User: The target is TsaE, a tRNA threonylcarbamoyladenosine biosynthesis protein from Robiginitalea biformata: MKSLDYSLSQIGEAARFILDNAHSKIVCFKGDLGAGKTTLIKEICTILEIEGQVQSPTFGIANEYTLMDSGESIFHLDCYRINCSEEALDFGIEEYLNNGKYVFIEWPDIVDSLLPEMRTEIVILLLNHESRRLTLKNFNT

The starting binder is a nanobody: EVQLVESGGGLVQTGDSLRLSCAASGSTFGIRISAWFRQAPGKQRELVARVTKSGRISYADFAKVRFTISRDTAKQTVYLQMSSLRPEDTAVYYCAVLKGIRDYWGQGTQVTVSS

Structure prediction before any mutation:
Amino acid sequence: MKSLDYSLSQIGEAARFILDNAHSKIVCFKGDLGAGKTTLIKEICTILEIEGQVQSPTFGIANEYTLMDSGESIFHLDCYRINCSEEALDFGIEEYLNNGKYVFIEWPDIVDSLLPEMRTEIVILLLNHESRRLTLKNFNT
Amino acid sequence: EVQLVESGGGLVQTGDSLRLSCAASGSTFGIRISAWFRQAPGKQRELVARVTKSGRISYADFAKVRFTISRDTAKQTVYLQMSSLRPEDTAVYYCAVLKGIRDYWGQGTQVTVSS
């Protein structure tokens, strides 16, 4: 388990810390609304040099990005509006988890039973309006 | 790979009912979700209703009382029954499906509700 305190101006450092220490491409993000989960995920995508977002209106749940050099996909899942794990299966969450590509998952608790045992978990705690603490844990490594 | 054709739109009066149809053809195996969206002039496209392969249905708040989504799996067709139509329901209505992790869209059908 590793941790880092960071401010919004240091979000690039936080994103690199995650990439340097994550042992899985399945990366879950926990934290309260407004903790900056989405912003941190987008910064990670910037470091990975995405070309742009492929518009995939999976009804607001899954976003796909394409890596500039390889054309390979990265996925960002926002499970905030999923009501039960069966709904996640209806949306095909297993296809995102089983393709060997990065999958960044916000609000993972409702789909916890569907997640692989080998995964990385990020917990973001608001310390104050401008600073956060992230805690990184690698599971089953 | 999947083609979607909407039909059933048109000009109707306030209080009327209308049934939209969306016929899916081509490679329809693997469709997980079928949905209706609408886009009124000057507004963003918004969900109206969706139904999953398992039969789970969700509605937008404005649609919960007046609209019903259904599907006929034998015909590969999804319906939107609209009742008590109002001028604010005027929009282009789009059918959409999620197949695997890819979405497919129809060209839309115009619904116009006059007072």
């Amino acid at each position: 388990m590793k941790s880092l305190d960071y401010s919004l101006s240091q979000i690039g450092e936080a994103a690199r810390f995650i990439l340097d220490n994550a042992h899985s491409k399945i990366v879950c993000f926990k934290g309260d609304l407004g903790a900056g989960k989405t912003t941190l995920i987008k910064e990670i995508c910037t470091i990975l040099e995405i070309e742009g977002q492929v518009q995939s209106p999976t009804f607001g749940i899954a976003n796909e990005y394409t890596l500039m050099d390889s054309g390979e996909s990265i996925f960002h899942l926002d499970c905030y509006r999923i009501n039960c794990s069966e709904e996640a299966l209806d949306f095909g969450i297993e296809e995102y988890l089983n393709n060997g590509k990065y999958v960044f998952i916000e609000w993972p608790d409702i789909v916890d039973s569907l997640l692989p045992e080998m995964r990385t978990e990020i917990v973001i705690l608001l310390l104050n309006h401008e600073s956060r603490r992230l805690t990184l844990k690698n599971f089953n490594t | 790979e999947v083609q979607l054709v909407e039909s059933g739109g048109g000009l109707v009066q306030t209080g009327d009912s209308l049934r939209l149809s969306c016929a899916a053809s081509g490679s329809t195996f693997g469709i997980r979700i079928s949905a209706w969206f609408r886009q009124a002039p000057g507004k963003q496209r918004e969900l109206v209703a969706r139904v999953t392969k398992s039969g789970r249905i969700s509605y937008a708040d404005f649609a919960k009382v007046r609209f019903t989504i259904s599907r006929d799996t034998a015909k590969q067709t999804v319906y939107l029954q609209m009742s008590s139509l109002r001028p604010e329901d005027t929009a282009v209505y789009y059918c959409a499906v999620l197949k695997g992790i890819r979405d497919y869209w129809g060209q839309g059908t115009q619904v116009t509700v006059s007072s």

Where does it sit?

Model: It covers target loop residues Pro57 and Phe59 and helix residues Phe91 and Tyr96, along with the target's acidic Glu87, Asp90 and Glu95. Numbering is sequential along each chain, with no antibody scheme. All structures and binding changes here are computational predictions, not measurements.

User: Can you tell me whether R32A damages the interface?

Model: Yes, binding is predicted to suffer. In CDR1, Arg32 forms salt bridges with target Glu94 and Glu95, hydrogen-bonds to the Leu89 backbone and rests against Asp90, Phe91 and Gly92. The variant has no reliable placement, plausibly because alanine lacks both the reach and the charge for this acidic patch.

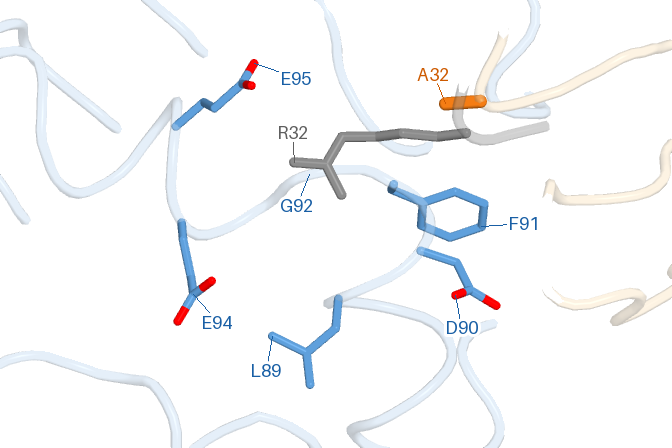
R32A beside target Asp90, Glu94 and Glu95, with the old side chain gray, the new one orange and target residues blue. In every panel, a dashed line is a polar contact in that particular model; the text counts only contacts that most of the models share.

User: Do I33L, G100A and R102A together make the binder less effective?

Model: Yes, it is predicted to be less effective. Binder Ile33 lies against target Phe59 and Phe91, Gly100 grazes target Glu95, and Arg102 pairs with target Glu64. The new complex is too uncertain to read, and no single replacement can be blamed.

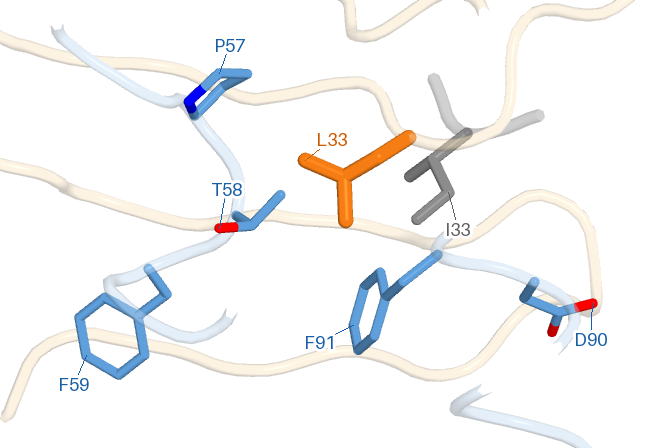
I33L near target Pro57, Phe59 and Phe91.

User: After A96S, I101Y and R102S, how well does it bind?

Model: Less well than before, by prediction. In CDR3, Ala96 touches target Phe59, and Ile101 meets target Phe75, Glu95 and Tyr96. Altering both while removing Arg102's charge may unsettle the loop's fit, but there is no dependable pose to check.

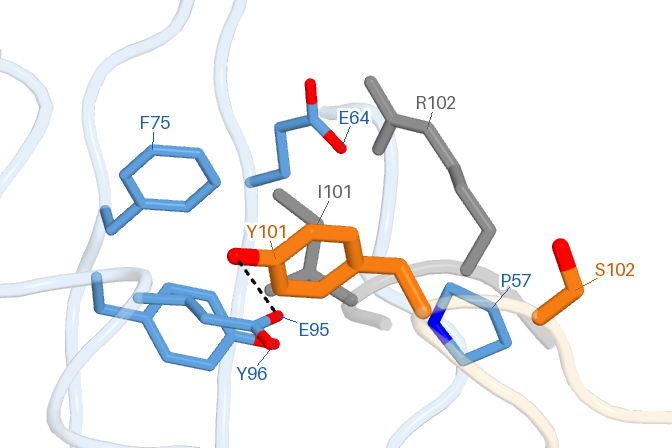
I101Y and R102S with target Glu64, Phe75, Glu95 and Tyr96.

User: If we introduce I101L, should we expect improvement?

Model: No, expect no meaningful change. Leucine keeps target Glu95 and Tyr96 but leaves Phe75. Binder Arg32 loses its bonds to target Leu89 and Glu94, while binder Arg50 and Arg56 reach target Arg81 and Cys84 respectively. These changes may cancel, and the baseline keeps isoleucine.

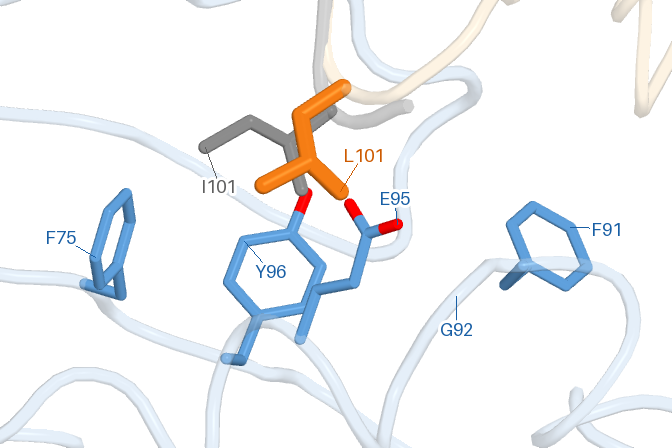
I101L with target Phe75, Glu95 and Tyr96.

User: Where does the R56Q variant land relative to the baseline?

Model: On par in the predictions, so it is not kept. In CDR2, Arg56 touches target Glu87 and forms a salt bridge with Asp90. Glutamine instead touches target Cys84 and hydrogen-bonds to Glu86. Along with gains and losses elsewhere, this looks like an even exchange.

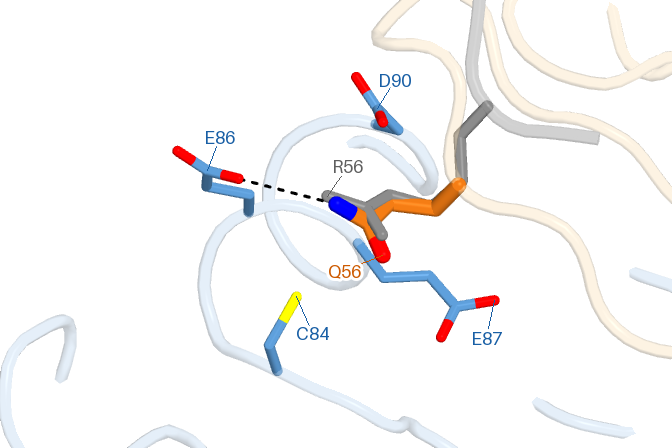
R56Q among target Cys84, Glu86, Glu87 and Asp90.

User: Does R50I damage the interface?

Model: No, binding is expected to hold. Arg50 in CDR2 gives up a salt bridge with target Glu87, and isoleucine finds no lasting partner, which suggests the bridge contributes little overall. The starting design remains the baseline.

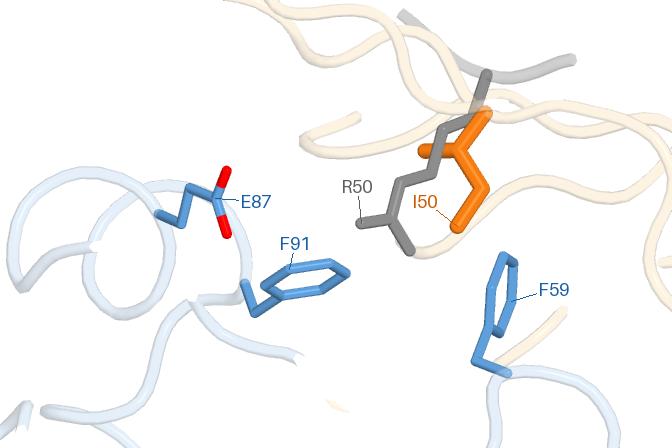
R50I near target Phe59, Glu87 and Phe91.

User: Do R50L, S54K and D103L render the binder less effective?

Model: No, it is predicted to be more effective, and this becomes the baseline. Leu50 trades the bridge to target Glu87 for packing against Thr58 and Phe59. In CDR3, Asp103 only skims target Ser56 and Pro57, whereas leucine settles against Gln55 and Pro57. In CDR2, Lys54 hardly reaches target Asp90, to which serine hydrogen-bonds.

The binder also shifts: its Ile33, Ala35 and Phe37 leave target Phe59, Ile33 gains target Pro57, and framework Leu47 meets both. Nonpolar side chains may suit this target loop better than charges, though the three replacements share the credit.

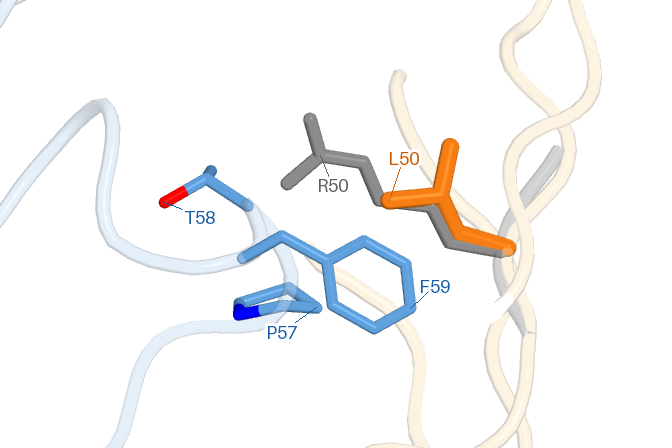
R50L by target Pro57, Thr58 and Phe59, with the old binder laid onto the new pose.

User: After Y59F, how well does it bind?

Model: About as well as before, by prediction. This CDR2 ring only brushes the target's own Phe59, with or without its hydroxyl, so the hydroxyl seems dispensable. Binder Lys54 gains contact with target Asp90, but the baseline keeps tyrosine.

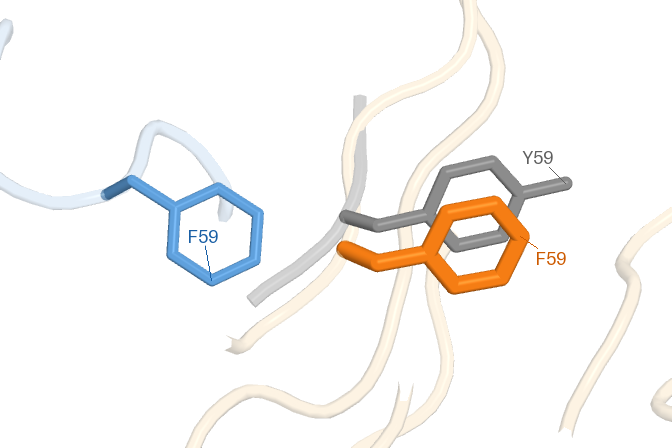
The binder's Y59F next to target Phe59.

User: Should we expect I33F to improve the binder?

Model: No, expect a large decline. Binder Ile33 fits against target Pro57 and Phe91, and with phenylalanine no credible pose emerges. The ring may be too bulky for that space.

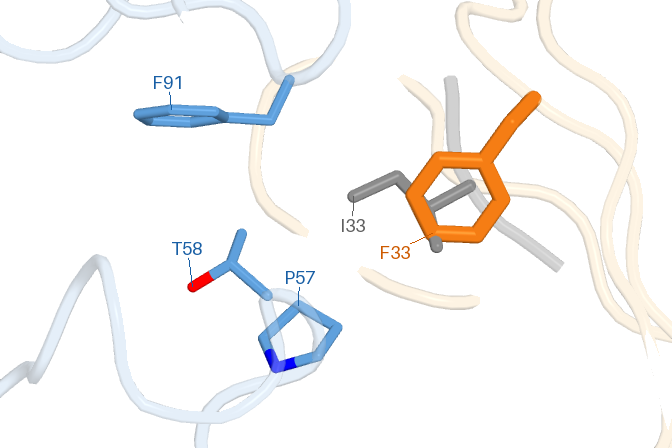
I33F with target Pro57, Thr58 and Phe91.

User: Where does a variant with I33N, T52L and L103M land?

Model: Far below the baseline in predicted binding. It changes Ile33 at target Pro57 and Phe91, CDR2's Thr52 at target Asp90, and Leu103 at target Gln55 and Pro57. A polar asparagine between nonpolar rings could be costly, but the placement is uncertain and the effects cannot be separated.

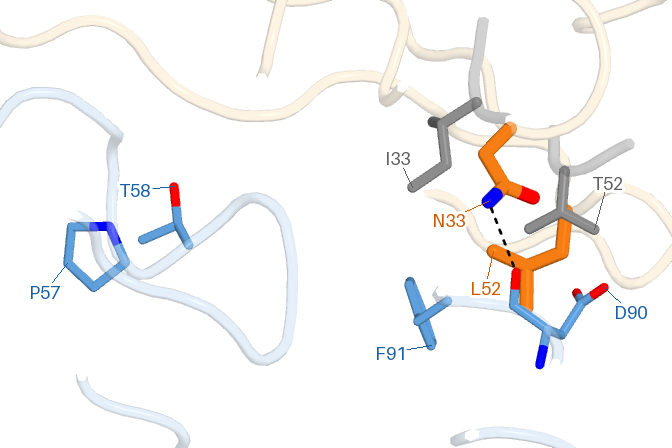
I33N and T52L near target Pro57, Asp90 and Phe91.

User: Can you tell me whether L50F, T52R and R56Y damage the interface?

Model: Yes, predicted binding suffers greatly. In the baseline, Leu50 meets target Thr58 and Phe59, Thr52 touches target Asp90, and Arg56 bridges to that aspartate while touching target Glu87. Larger side chains at 50 and 52 might crowd CDR2, and tyrosine cannot form the salt bridge, but no trustworthy pose shows which matters.

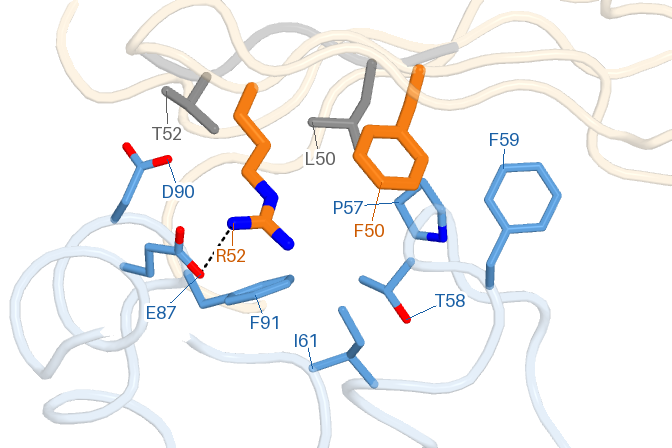
L50F and T52R among target Thr58, Phe59, Asp90 and Phe91.

User: Does L103F make the binder less effective?

Model: Yes, the model rates it less effective. Phenylalanine keeps leucine's contacts with target Gln55 and Pro57 and adds Val54 and Ser56, but binder Leu98 comes away from Pro57. The ring may gain its extra surface at a neighbor's expense.

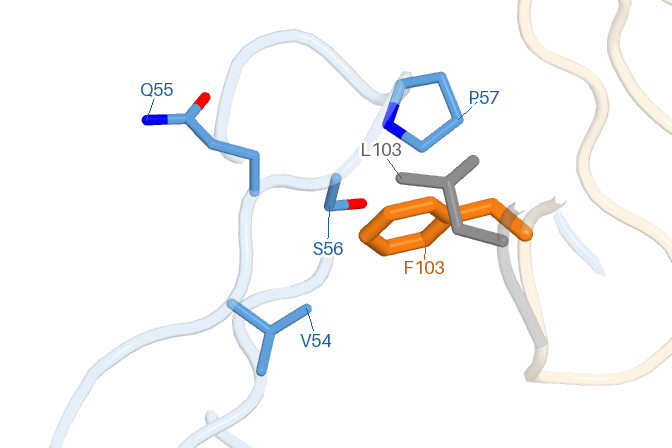
L103F along target Val54, Gln55, Ser56 and Pro57.

User: After K54N, L98E and L103D, how well does it bind?

Model: It is expected to bind far less well, and it cannot be placed with confidence. Binder Lys54 only grazes target Asp90, but both CDR3 leucines rest on target Pro57. Putting two carboxylates beside that nonpolar ring is a plausible cause, though not an isolated one.

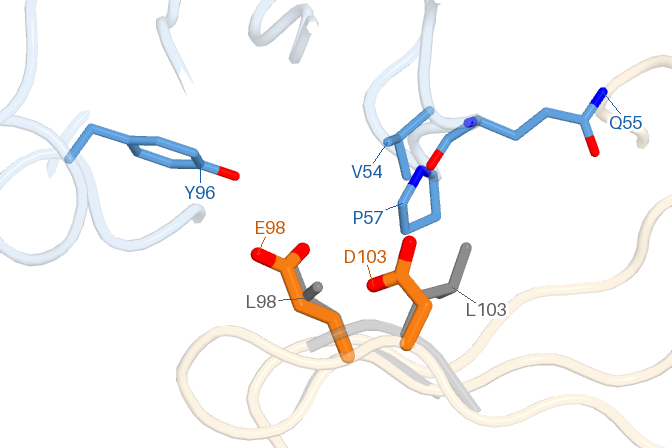
L103D and L98E near target Gln55, Pro57 and Tyr96, with the variant laid onto the earlier design's pose.

User: If we introduce I33L alone, should we expect improvement?

Model: No, expect little change, so Ile33 stays. Leucine holds target Pro57 but releases Phe91, which binder Leu98 picks up. The position appears to tolerate another aliphatic side chain of the same size.

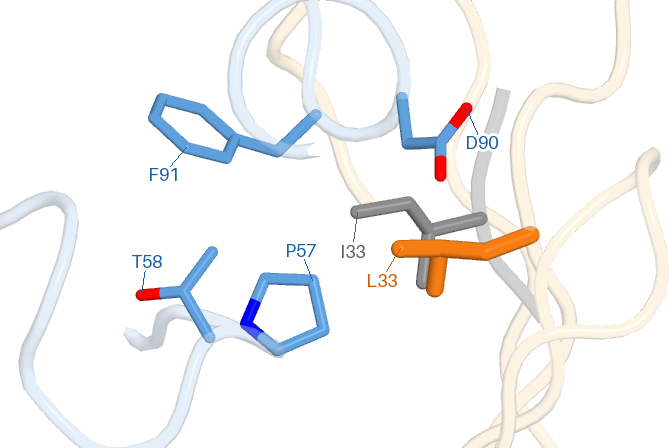
I33L with target Pro57 and Phe91.

User: Where does L98F land relative to the baseline?

Model: Below it, by prediction. Phenylalanine retains leucine's contact with target Pro57 and adds Tyr96, so the contacts do not explain the decline.

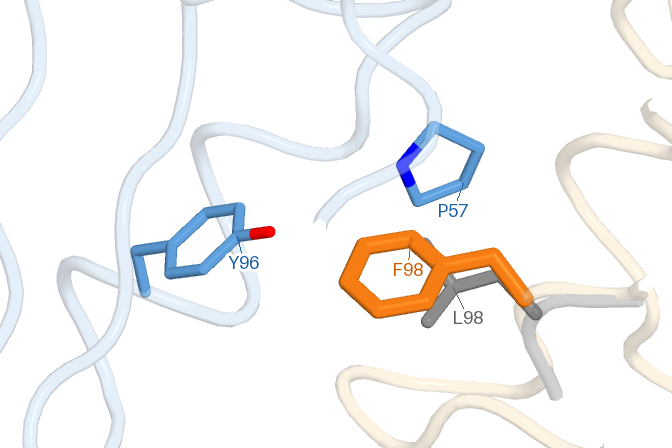
L98F with target Pro57 and Tyr96.

User: Does S58I damage the interface?

Model: No, it is predicted to benefit binding, and it joins the baseline. Serine and isoleucine at this CDR2 position both touch target Phe59. Nearby, binder Leu50 and Thr52 gain target Phe91, and Lys54 gains a backbone hydrogen bond with target Asp90, while binder Arg56 loses its bridge to that residue. The larger nonpolar side chain may seat CDR2 better against the two aromatic rings.

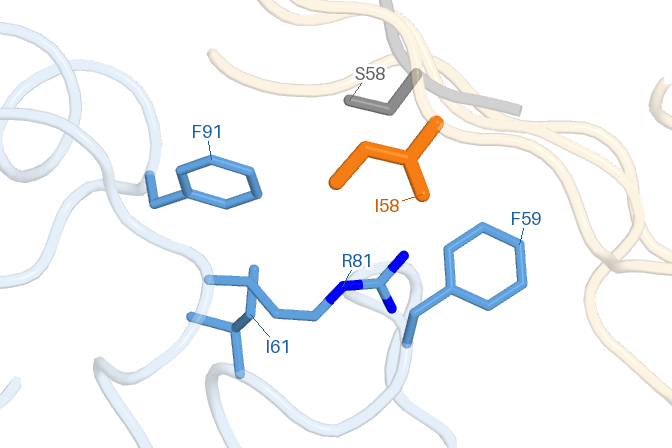
S58I near target Phe59, Ile61, Arg81 and Phe91.

User: On this baseline, does I101L render the binder less effective?

Model: No, it is modelled as more effective and is carried forward. As before, leucine keeps target Glu95 and Tyr96 and gives up Phe75, which does not account for a gain. Since the same replacement is neutral in the starting design, its value seems to depend on the surrounding interface.

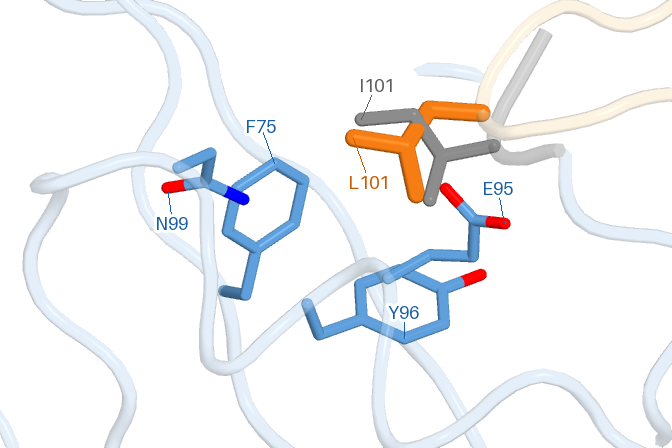
I101L near target Phe75, Glu95, Tyr96 and Asn99.

User: After K53D, I58W and Y59L, how well does it bind?

Model: Far less well, according to the model. Binder Ile58 touches target Phe59 and Arg81, and tryptophan adds target Ile61, Phe91 and a hydrogen bond to Glu87. Binder positions 53 and 59 stay marginal. However, Lys54 loses its backbone bond with target Asp90, and Arg56 switches its bridge from target Glu87 to Asp90. Tryptophan's bulk or a new negative charge near target Asp90 could be responsible.

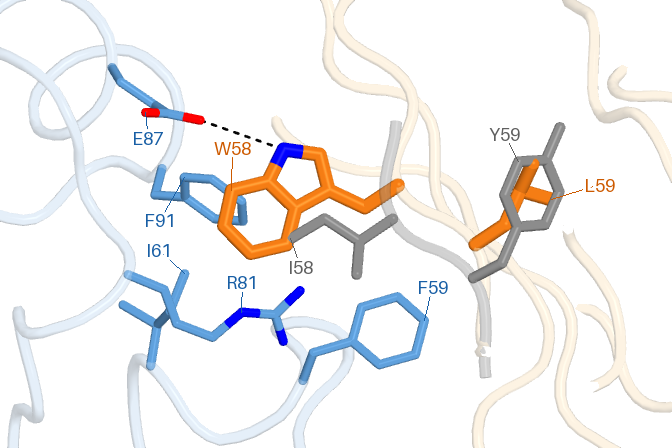
I58W and Y59L among target Phe59, Ile61, Arg81, Glu87 and Phe91.

User: Which design is best overall?

Model: The one carrying R50L, S54K, S58I, I101L and D103L: EVQLVESGGGLVQTGDSLRLSCAASGSTFGIRISAWFRQAPGKQRELVALVTKKGRIIYADFAKVRFTISRDTAKQTVYLQMSSLRPEDTAVYYCAVLKGLRLYWGQGTQVTVSS

It is predicted to bind far better than the start, with moderate confidence in its interface.

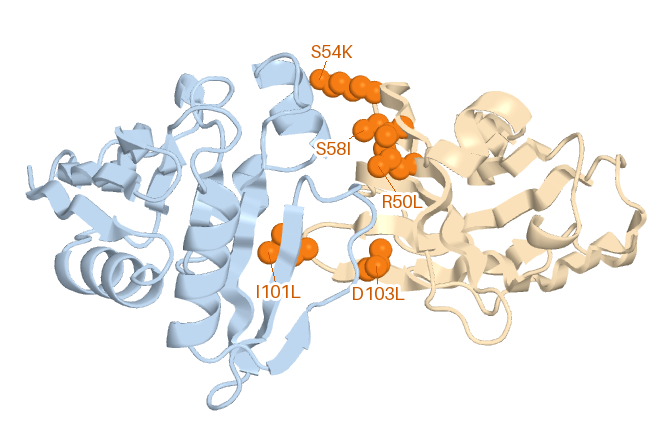
The final complex, with the target pale blue, the binder pale orange and side chains that differ from the start as orange spheres.

User: What does this target want from a binder?

Model: The predictions favor medium-sized aliphatic side chains over target Pro57, Phe59 and Phe91, supplied by binder Ile33, Leu47, Leu50, Ile58, Leu98 and Leu103, with Leu101 against target Glu95 and Tyr96. Beside these, they favor polar and positive partners for the target's acids: binder Arg32 for Glu95, Thr52 for Asp90, Lys54 for Glu86 and Asp90, and Arg56 for Glu87. Among those charges, Arg32 has the clearest support.

They disfavor trimming Arg32 to alanine and putting phenylalanine at binder position 33, 98 or 103, even where it adds contacts. Acids at 98 and 103, asparagine at 33, larger residues at 52 and tryptophan at 58 also look unfavorable, although that evidence comes only from combined replacements.